Q: How does an antibody grip a site where greasy side chains, charges and exposed loop backbone lie side by side?

A: It must cover the nonpolar patches while giving partners to the polar groups it buries. That is the problem posed here by a glycine N-acyltransferase-like protein from Boreoeutheria. Every structure and outcome that follows is a computer prediction, with nothing measured in a lab.

Q: The target sequence is: MLVLNCSTKLLILEKMLKSCFPESLKVYGAVMNINRGNPFQKEVVLDSWPDFKAVITRRQREAETDNLDHYTNAYAVFYKDVRAYRQLLEECDVFNWNQVFQIQGLQSELYDVSKAVANSKQLNVKLTSFKAVHLSPVSTLPDTSFASIGLLKSLHAEFLPCRFHRLILTPATFFGLPHL

The starting antibody Fv is: VH: EVKLHQSGAELVNPGASVKISCKAPGYKNGNYILEWVKQRPGHGLEWIGEIYPVISDTNYNEKFKDKATFTADTSSNTAYMQLSSLTSDDSAVYYCAKSSFSYWGQGTTVTVSS VL: DIELTQSPSSMYASLGERVTITCKASQDVYSILNWFQQKPGKSPKTLIYHADNLLDGVPSRFSGSGSGQDYSLIISSLEFEDMGIYYCLQFEYFPRTFGGGTKLELK

The predicted pose of the binder on its target:
């Protein structure tokens, strides 16, 4: 995995993601927020650079302070090759599997691949899919804010040729918050 | 076990303000969502709003927009709710909740005297 | 605002009985619904998280089910300490809303 945190490279990534609309829209919105003050304390993770085949946005480790808050524990996913996404899922320390969280994306294979890996790690997965949903033009709430998630049906919505997928992942052995 | 500790009971005069605290030791940098809830006999439970301290983002129930104000001190992991212009309708038990409403504070009783 | 309608509003049940409490939402809340118990003079205690996930430390006789608009809390075998008021709560939509409660009393 690679963590991309250079502002110039993030601008290049924004342009590359634009060429992959609509499937890349969730990652695109998160990357824009990361590169513009990073108010949600997130970071970009790729399989390779500049020729990436999978990209995710995730919370920075120090920001993961609430194991039960699926709104704030959110990953946005885009891939050009689902096998590269599967490798990121399986790679150590890319995803934090010891919490309640969500995975979001616009691609049809997202659920099956994510569920297969999650089940092998003893997590349950609940899928919600929406027709004709596009969240968040550039000037609105961040893609990963709890307000954006809670307003999926009330924001600027455009009909898309793809579905928005929200996977909520819950460890099969449910935990309280970590002792701090 | 998660402990949310709220400030003690308040007896206040009409027209005054009160500030209720909610502390969750061990949580730093304000990177959590805290919920505020009102409970009165005969009126059930009402969501007042929530705060996400790290970005100072708040969402208020429209019914409480002019009544409640949320703040937080991220260095002490303490969130505050101020209730203003108190009336008898504000007499209630107030709860904070965290972790997607999985953990609740012990409650703070506010009594507005006549 | 999402209206949550609980049924029944109150009930009597015997020790060892299977109890089912329902919560109907005015629109799909996508399983973003919790169940909690409140005893007189006590703070709420969450039992079920996201429709069907049992919170750590909650007895296994409690379970949740449902999706869409229709959710249920089930107590497989009622015990004395289960008396109190049970609430559902949705937090998919703003404002967050609560059911009216179900008072469970021992017969």
């Amino acid at each position: 995995m690679l963590v991309l945190n250079c502002s110039t490279k993030l601008l290049i990534l924004e342009k590359m993601l634009k060429s992959c609309f609509p499937e890349s829209l969730k990652v695109y919105g998160a990357v824009m927020n990361i590169n513009r003050g990073n108010p949600f304390q997130k970071e970009v993770v790729l399989d390779s650079w500049p020729d990436f085949k999978a990209v995710i946005t995730r919370r920075q480790r120090e920001a993961e302070t609430d194991n039960l808050d699926h709104y704030t524990n959110a990953y946005a996913v885009f891939y050009k090759d689902v096998r590269a996404y599967r490798q990121l899922l399986e790679e150590c320390d890319v995803f934090n599997w010891n919490q309640v969280f969500q995975i979001q994306g616009l691609q049809s294979e997202l659920y099956d691949v994510s569920k297969a890996v999650a089940n092998s790690k003893q997590l349950n997965v609940k899928l919600t899919s929406f027709k004709a949903v596009h969240l968040s033009p550039v000037s609105t709430l961040p893609d990963t804010s709890f307000a954006s998630i809670g307003l999926l049906k009330s924001l600027h919505a455009e009909f898309l040729p793809c579905r928005f997928h929200r996977l909520i992942l819950t460890p099969a052995t449910f935990f309280g918050l970590p002792h701090l | 076990e998660v402990k949310l500790h709220q400030s003690g009971a308040e007896l206040v005069n009409p027209g005054a303000s009160v500030k209720i605290s909610c502390k969750a030791p061990g949580y730093k940098n304000g990177n959590y969502i805290l919920e505020w809830v009102k409970q009165r006999p005969g009126h059930g439970l009402e969501w007042i709003g929530e705060i996400y301290p790290v970005i100072s983002d708040t969402n208020y129930n429209e019914k409480f927009k002019d009544k409640a104000t949320f703040t937080a001190d991220t260095s002490s992991n303490t969130a505050y709710m101020q209730l203003s212009s108190l009336t008898s309708d504000d007499s209630a038990v107030y709860y904070c909740a965290k972790s997607s409403f999985s953990y609740w504070g012990q409650g703070t009783t506010v009594t507005v005297s006549s | 605002d999402i209206e949550l309608t609980q049924s029944p509003s109150s009930m009597y049940a015997s020790l060892g009985e299977r109890v089912t409490i329902t919560c109907k939402a005015s629109q799909d809340v996508y399983s973003i619904l919790n169940w909690f118990q409140q005893k007189p003079g006590k703070s709420p205690k969450t039992l079920i998280y996201h429709a069907d996930n049992l919170l750590d430390g909650v007895p296994s006789r409690f379970s949740g089910s449902g999706s869409g608009q229709d959710y249920s809390l089930i107590i497989s075998s009622l015990e004395f300490e289960d008396m109190g008021i049970y609430y559902c709560l949705q937090f998919e939509y703003f404002p967050r809303t609560f059911g009216g409660g179900t008072k469970l009393e021992l017969k």

How are the chains told apart?

A: H: and L: mark the antibody's heavy and light chains, each numbered sequentially, and unprefixed residues are the target's. Each trial is compared with the incumbent, the best design so far.

Q: The first swap is L:D56I, in CDR-L2, where the aspartate lies against Phe174. What happens?

A: The design ranks higher and becomes the incumbent. Isoleucine touches Leu177, and H:Lys28 gains contact with Thr65. A hydrocarbon side chain probably suits this greasy loop better than a carboxylate.

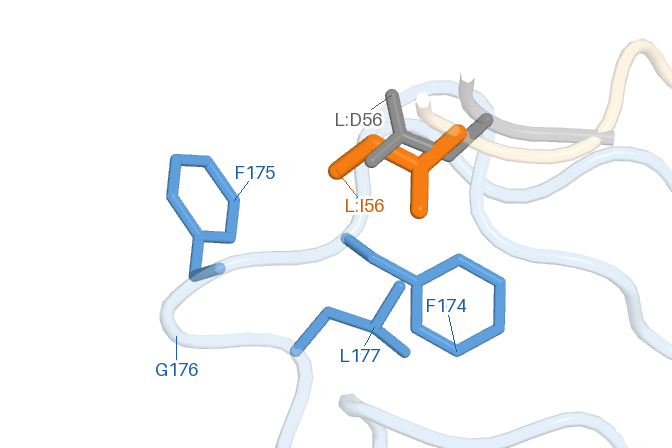
L:D56I beside Phe174, Phe175 and Leu177, with the old side chain gray, the new one orange and target residues blue. Dashes in these pictures mark polar contacts in a single prediction; the text follows the consensus of the predictions, so the two can differ.

Q: H:Ser99, in CDR-H3, touches Leu68 and hydrogen-bonds to Asp66 through both backbone and side chain. What about H:S99A?

A: It ranks lower, so serine stays. Alanine only grazes Asp69, and H:Tyr103 loses contact with Leu68. The hydroxyl seems to secure the loop against Asp66.

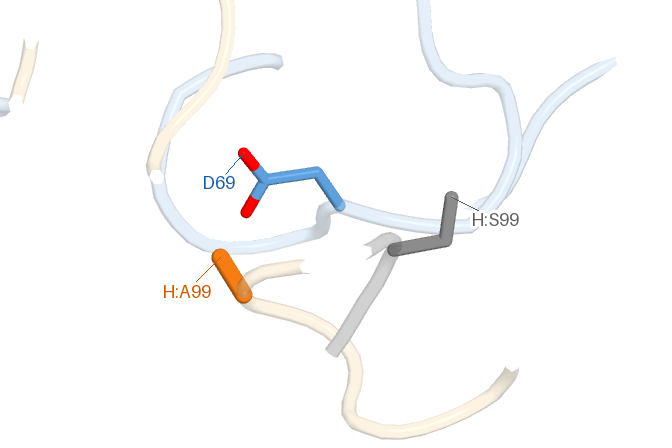
H:S99A near Asp69, with the old binder overlaid on the new pose.

Q: In CDR-L1, L:Tyr30 rests on Thr128. How does L:Y30G fare?

A: Far lower than the incumbent. Glycine makes no lasting contact, and the pose shifts, bringing L:Phe91 and L:Arg96 to Tyr71. Those gains apparently cannot replace a ring lying across the target's strand.

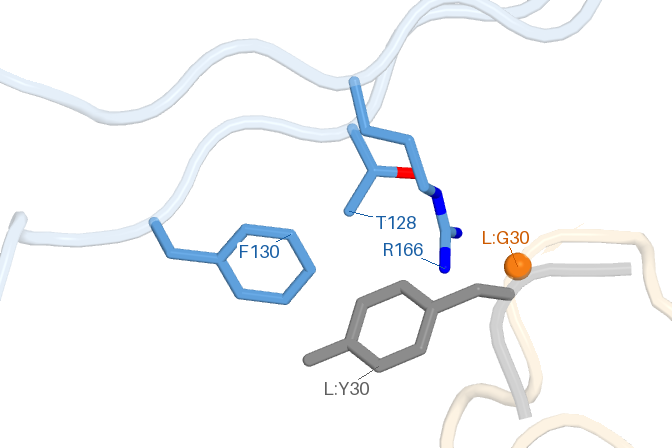
L:Y30G with Thr128, Phe130 and Arg166.

Q: And L:Y30L, at that same contact with Thr128?

A: This also ranks far lower, and tyrosine is kept. Leucine still reaches Thr128, so the contacts explain little. Together, the two swaps suggest that tyrosine's flat ring or hydroxyl matters beyond greasy bulk.

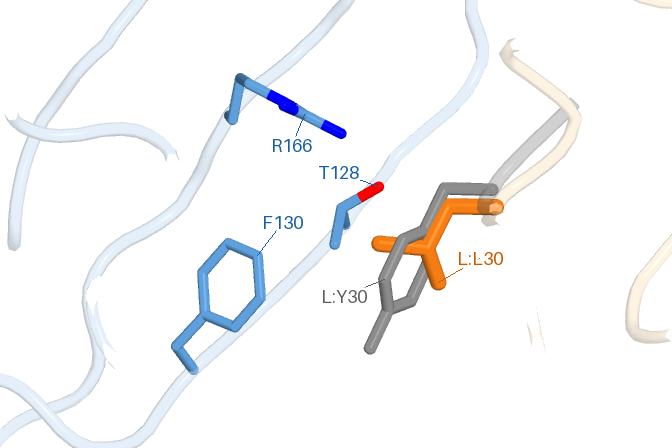
L:Y30L with Thr128, Phe130 and Arg166.

Q: H:Asn31, in CDR-H1, hydrogen-bonds to Gln41 and Arg59, touches Ala63, and bonds to Thr65 through its backbone. What does H:N31D do?

A: The design ranks far lower and is dropped. The prediction finds no reliable placement, so new contacts are unknown. Aspartate keeps the shape but trades a hydrogen-bond donor for a negative charge, perhaps unwelcome near Glu62.

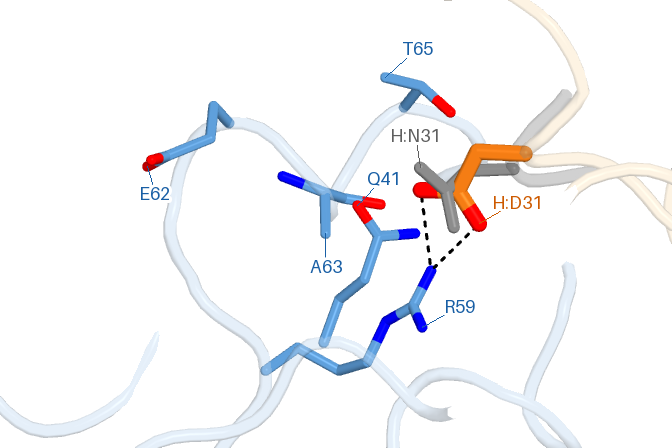
H:N31D with Gln41, Arg59, Glu62, Ala63 and Thr65.

Q: The framework residue L:Tyr49 sits against Leu68, Val100 and Thr170. How does L:Y49W compare?

A: It ranks lower, leaving tyrosine in place. Tryptophan keeps Val100 and Thr170 and reaches Phe175, but loses Leu68. The larger ring may fit this nook less well.

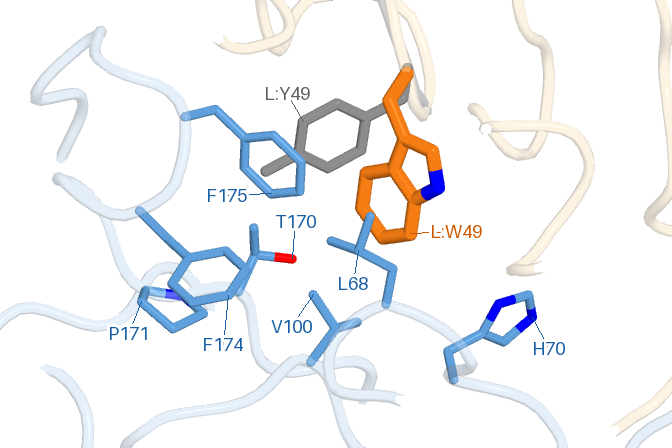
L:Y49W among Leu68, Val100, Thr170 and Phe175.

Q: L:Asn53, in CDR-L2, touches Thr170. What comes of L:N53S?

A: The ranking holds about level, and the incumbent stays. Serine touches Phe175 instead. Neither residue hydrogen-bonds to the target here, which may be why either serves.

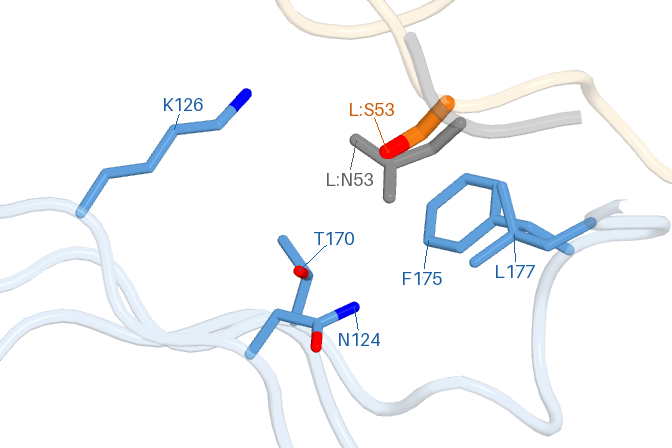
L:N53S near Thr170 and Phe175.

Q: What about L:I32L, where the CDR-L1 isoleucine meets His70 and Ile168?

A: Leucine ranks lower and is not adopted. It touches the same residues, though H:Lys28 loses Thr65. The contacts give no clear cause, but isoleucine's branching close to the backbone may fit better.

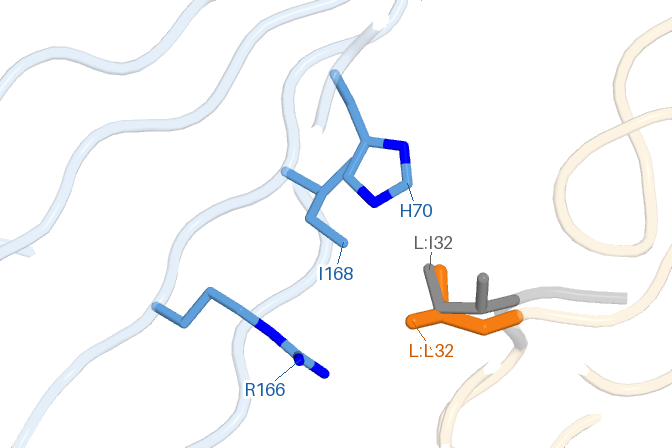
L:I32L beside His70 and Ile168.

Q: H:Phe101, in CDR-H3, has no lasting contact with the target. What does H:F101Y bring?

A: A design that ranks higher and takes over as incumbent. Tyrosine makes no lasting contact either, so the interface offers no explanation. The added hydroxyl might influence how the loop or the two chains sit together.

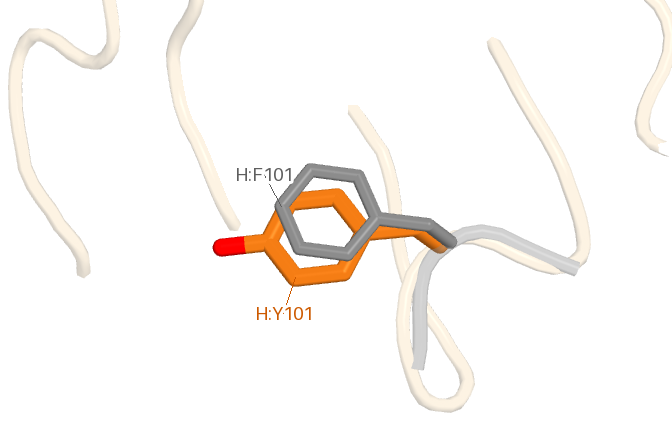
H:F101Y, with no target residue close enough to draw.

Q: L:His50, in CDR-L2, lies against His70 and hydrogen-bonds to it, while its backbone bonds to Lys126. How does L:H50Y turn out?

A: It ranks lower, so histidine remains. Tyrosine keeps the His70 contacts, bonds to the backbone of Leu68 and His70, and reaches Val100, Ile168 and Thr170. But the Lys126 bond goes, L:Tyr49 loses its bond to Leu68's backbone, and both L:Tyr49 and L:Asn53 lose Phe175. The bigger ring seems to gain contacts at its neighbours' expense.

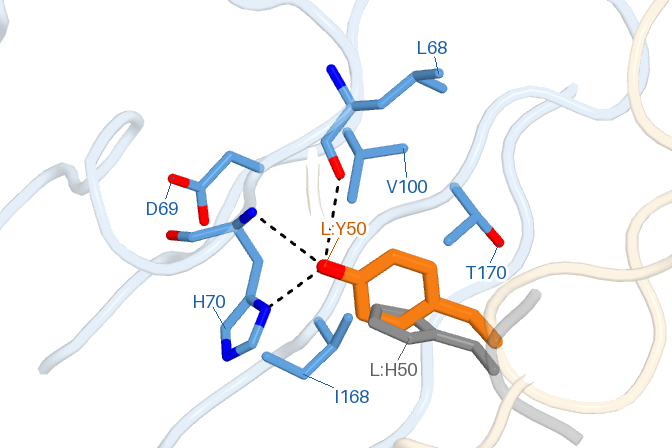
L:H50Y with Leu68, His70, Val100, Ile168 and Thr170.

Q: In CDR-H2, H:Tyr52 hydrogen-bonds to Arg59 and touches Thr72. What follows from H:Y52P?

A: This design ranks higher and is the new incumbent. Proline has no lasting target contact, and L:Phe91 leaves His70, but H:Val54 now meets Phe40 and H:Tyr32 meets Asp66. Removing the ring or stiffening the loop may let those neighbours settle against the target.

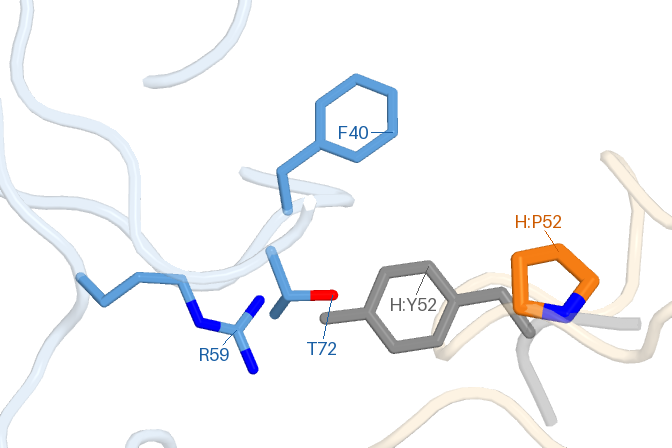
H:Y52P near Phe40, Arg59 and Thr72.

Q: L:Tyr49 now bonds to Leu68's backbone and touches Leu68, Val100 and Phe175. What about L:Y49R?

A: Arginine ranks far lower, with no trustworthy pose, and is discarded. A flexible, charged side chain is probably ill suited to these nonpolar neighbours. With the tryptophan result, this points to a need for tyrosine's particular size and chemistry.

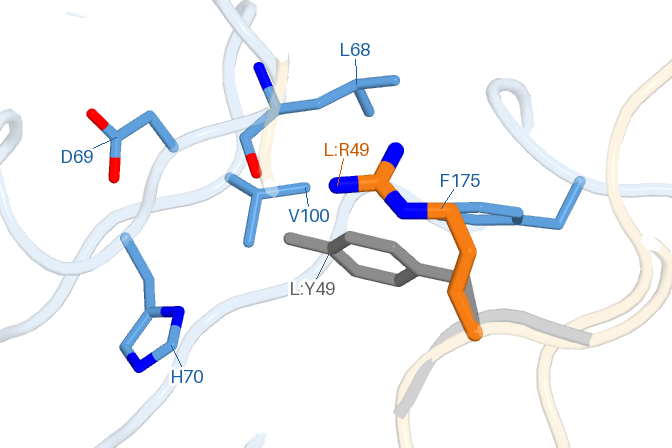
L:Y49R overlaid on the earlier design's pose, near Leu68, Val100 and Phe175.

Q: L:Glu92, in CDR-L3, hydrogen-bonds to Tyr71 and forms a salt bridge with Arg166. Does L:E92D change anything?

A: The ranking is essentially unchanged, and glutamate stays. Aspartate keeps the salt bridge, while both it and L:Phe91 lose their bonds to Tyr71. L:Phe91 regains His70 and L:Ser60 touches Pro178, so losses and gains may cancel.

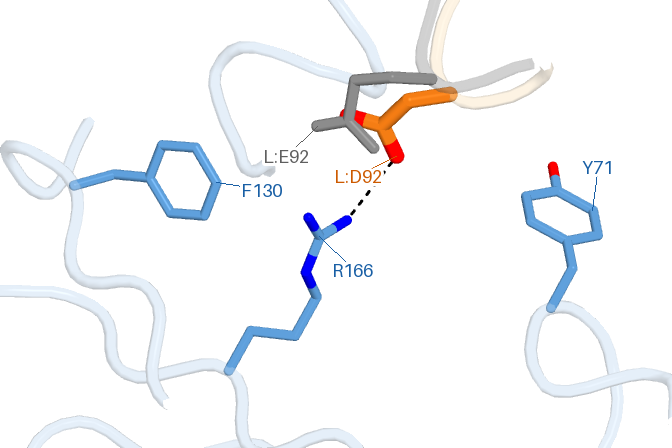
L:E92D with Tyr71, Phe130 and Arg166.

Q: L:Ile56 now rests on Phe174 and Phe175. How does L:I56P do?

A: Lower than isoleucine, which is retained. Proline touches only Phe174, and L:Leu54 loses its contact and backbone hydrogen bond with Gly176. Though nonpolar, proline probably reaches less far and constrains the backbone awkwardly.

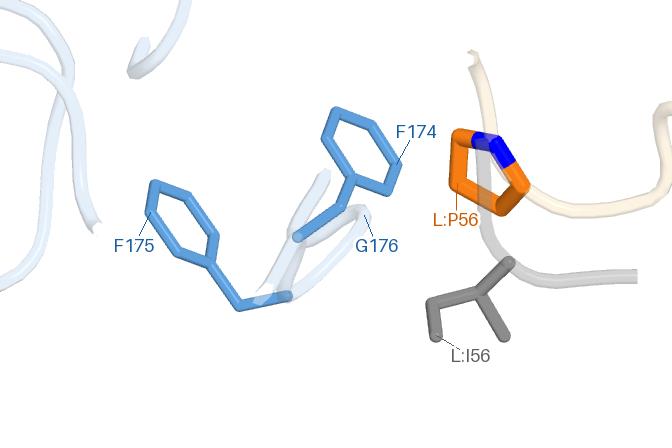
L:I56P beside Phe174, Phe175 and Gly176.

Q: Which design comes out best overall?

A: The one carrying L:D56I, H:F101Y and H:Y52P. It ranks far higher than the start, with a confidently predicted interface, though whether it really binds is unknown.

Its sequence is: VH: EVKLHQSGAELVNPGASVKISCKAPGYKNGNYILEWVKQRPGHGLEWIGEIPPVISDTNYNEKFKDKATFTADTSSNTAYMQLSSLTSDDSAVYYCAKSSYSYWGQGTTVTVSS VL: DIELTQSPSSMYASLGERVTITCKASQDVYSILNWFQQKPGKSPKTLIYHADNLLIGVPSRFSGSGSGQDYSLIISSLEFEDMGIYYCLQFEYFPRTFGGGTKLELK

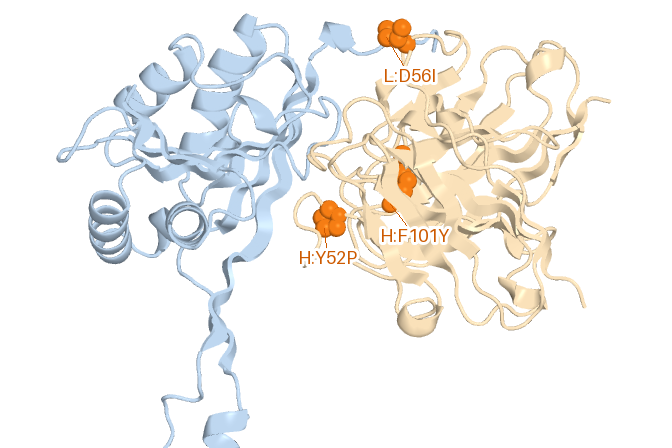
The final complex, with the target pale blue, the binder pale orange and the changed side chains as orange spheres.

Q: So what does this target want from a binder?

A: The predictions favor small polar partners for the loop from Thr65 to His70: H:Asn31 at Thr65, H:Ser99 at Asp66 and L:His50 at His70, with L:Ile32 alongside. They favor tyrosine at L:30, over Thr128 and Phe130, and at L:49, among Leu68, Val100 and Phe175. The patch of Phe174 and Phe175 suits a branched hydrophobe, L:Ile56. Either acid at L:92 pairs with Arg166, and L:53 accepts asparagine or serine. H:Pro52 and H:Tyr101 appear to help indirectly.

The predictions argue against the charges tried at H:31, L:49 and L:56, larger rings at L:49 and L:50, leucine at L:32, proline at L:56, and giving up L:30's tyrosine or H:99's hydroxyl.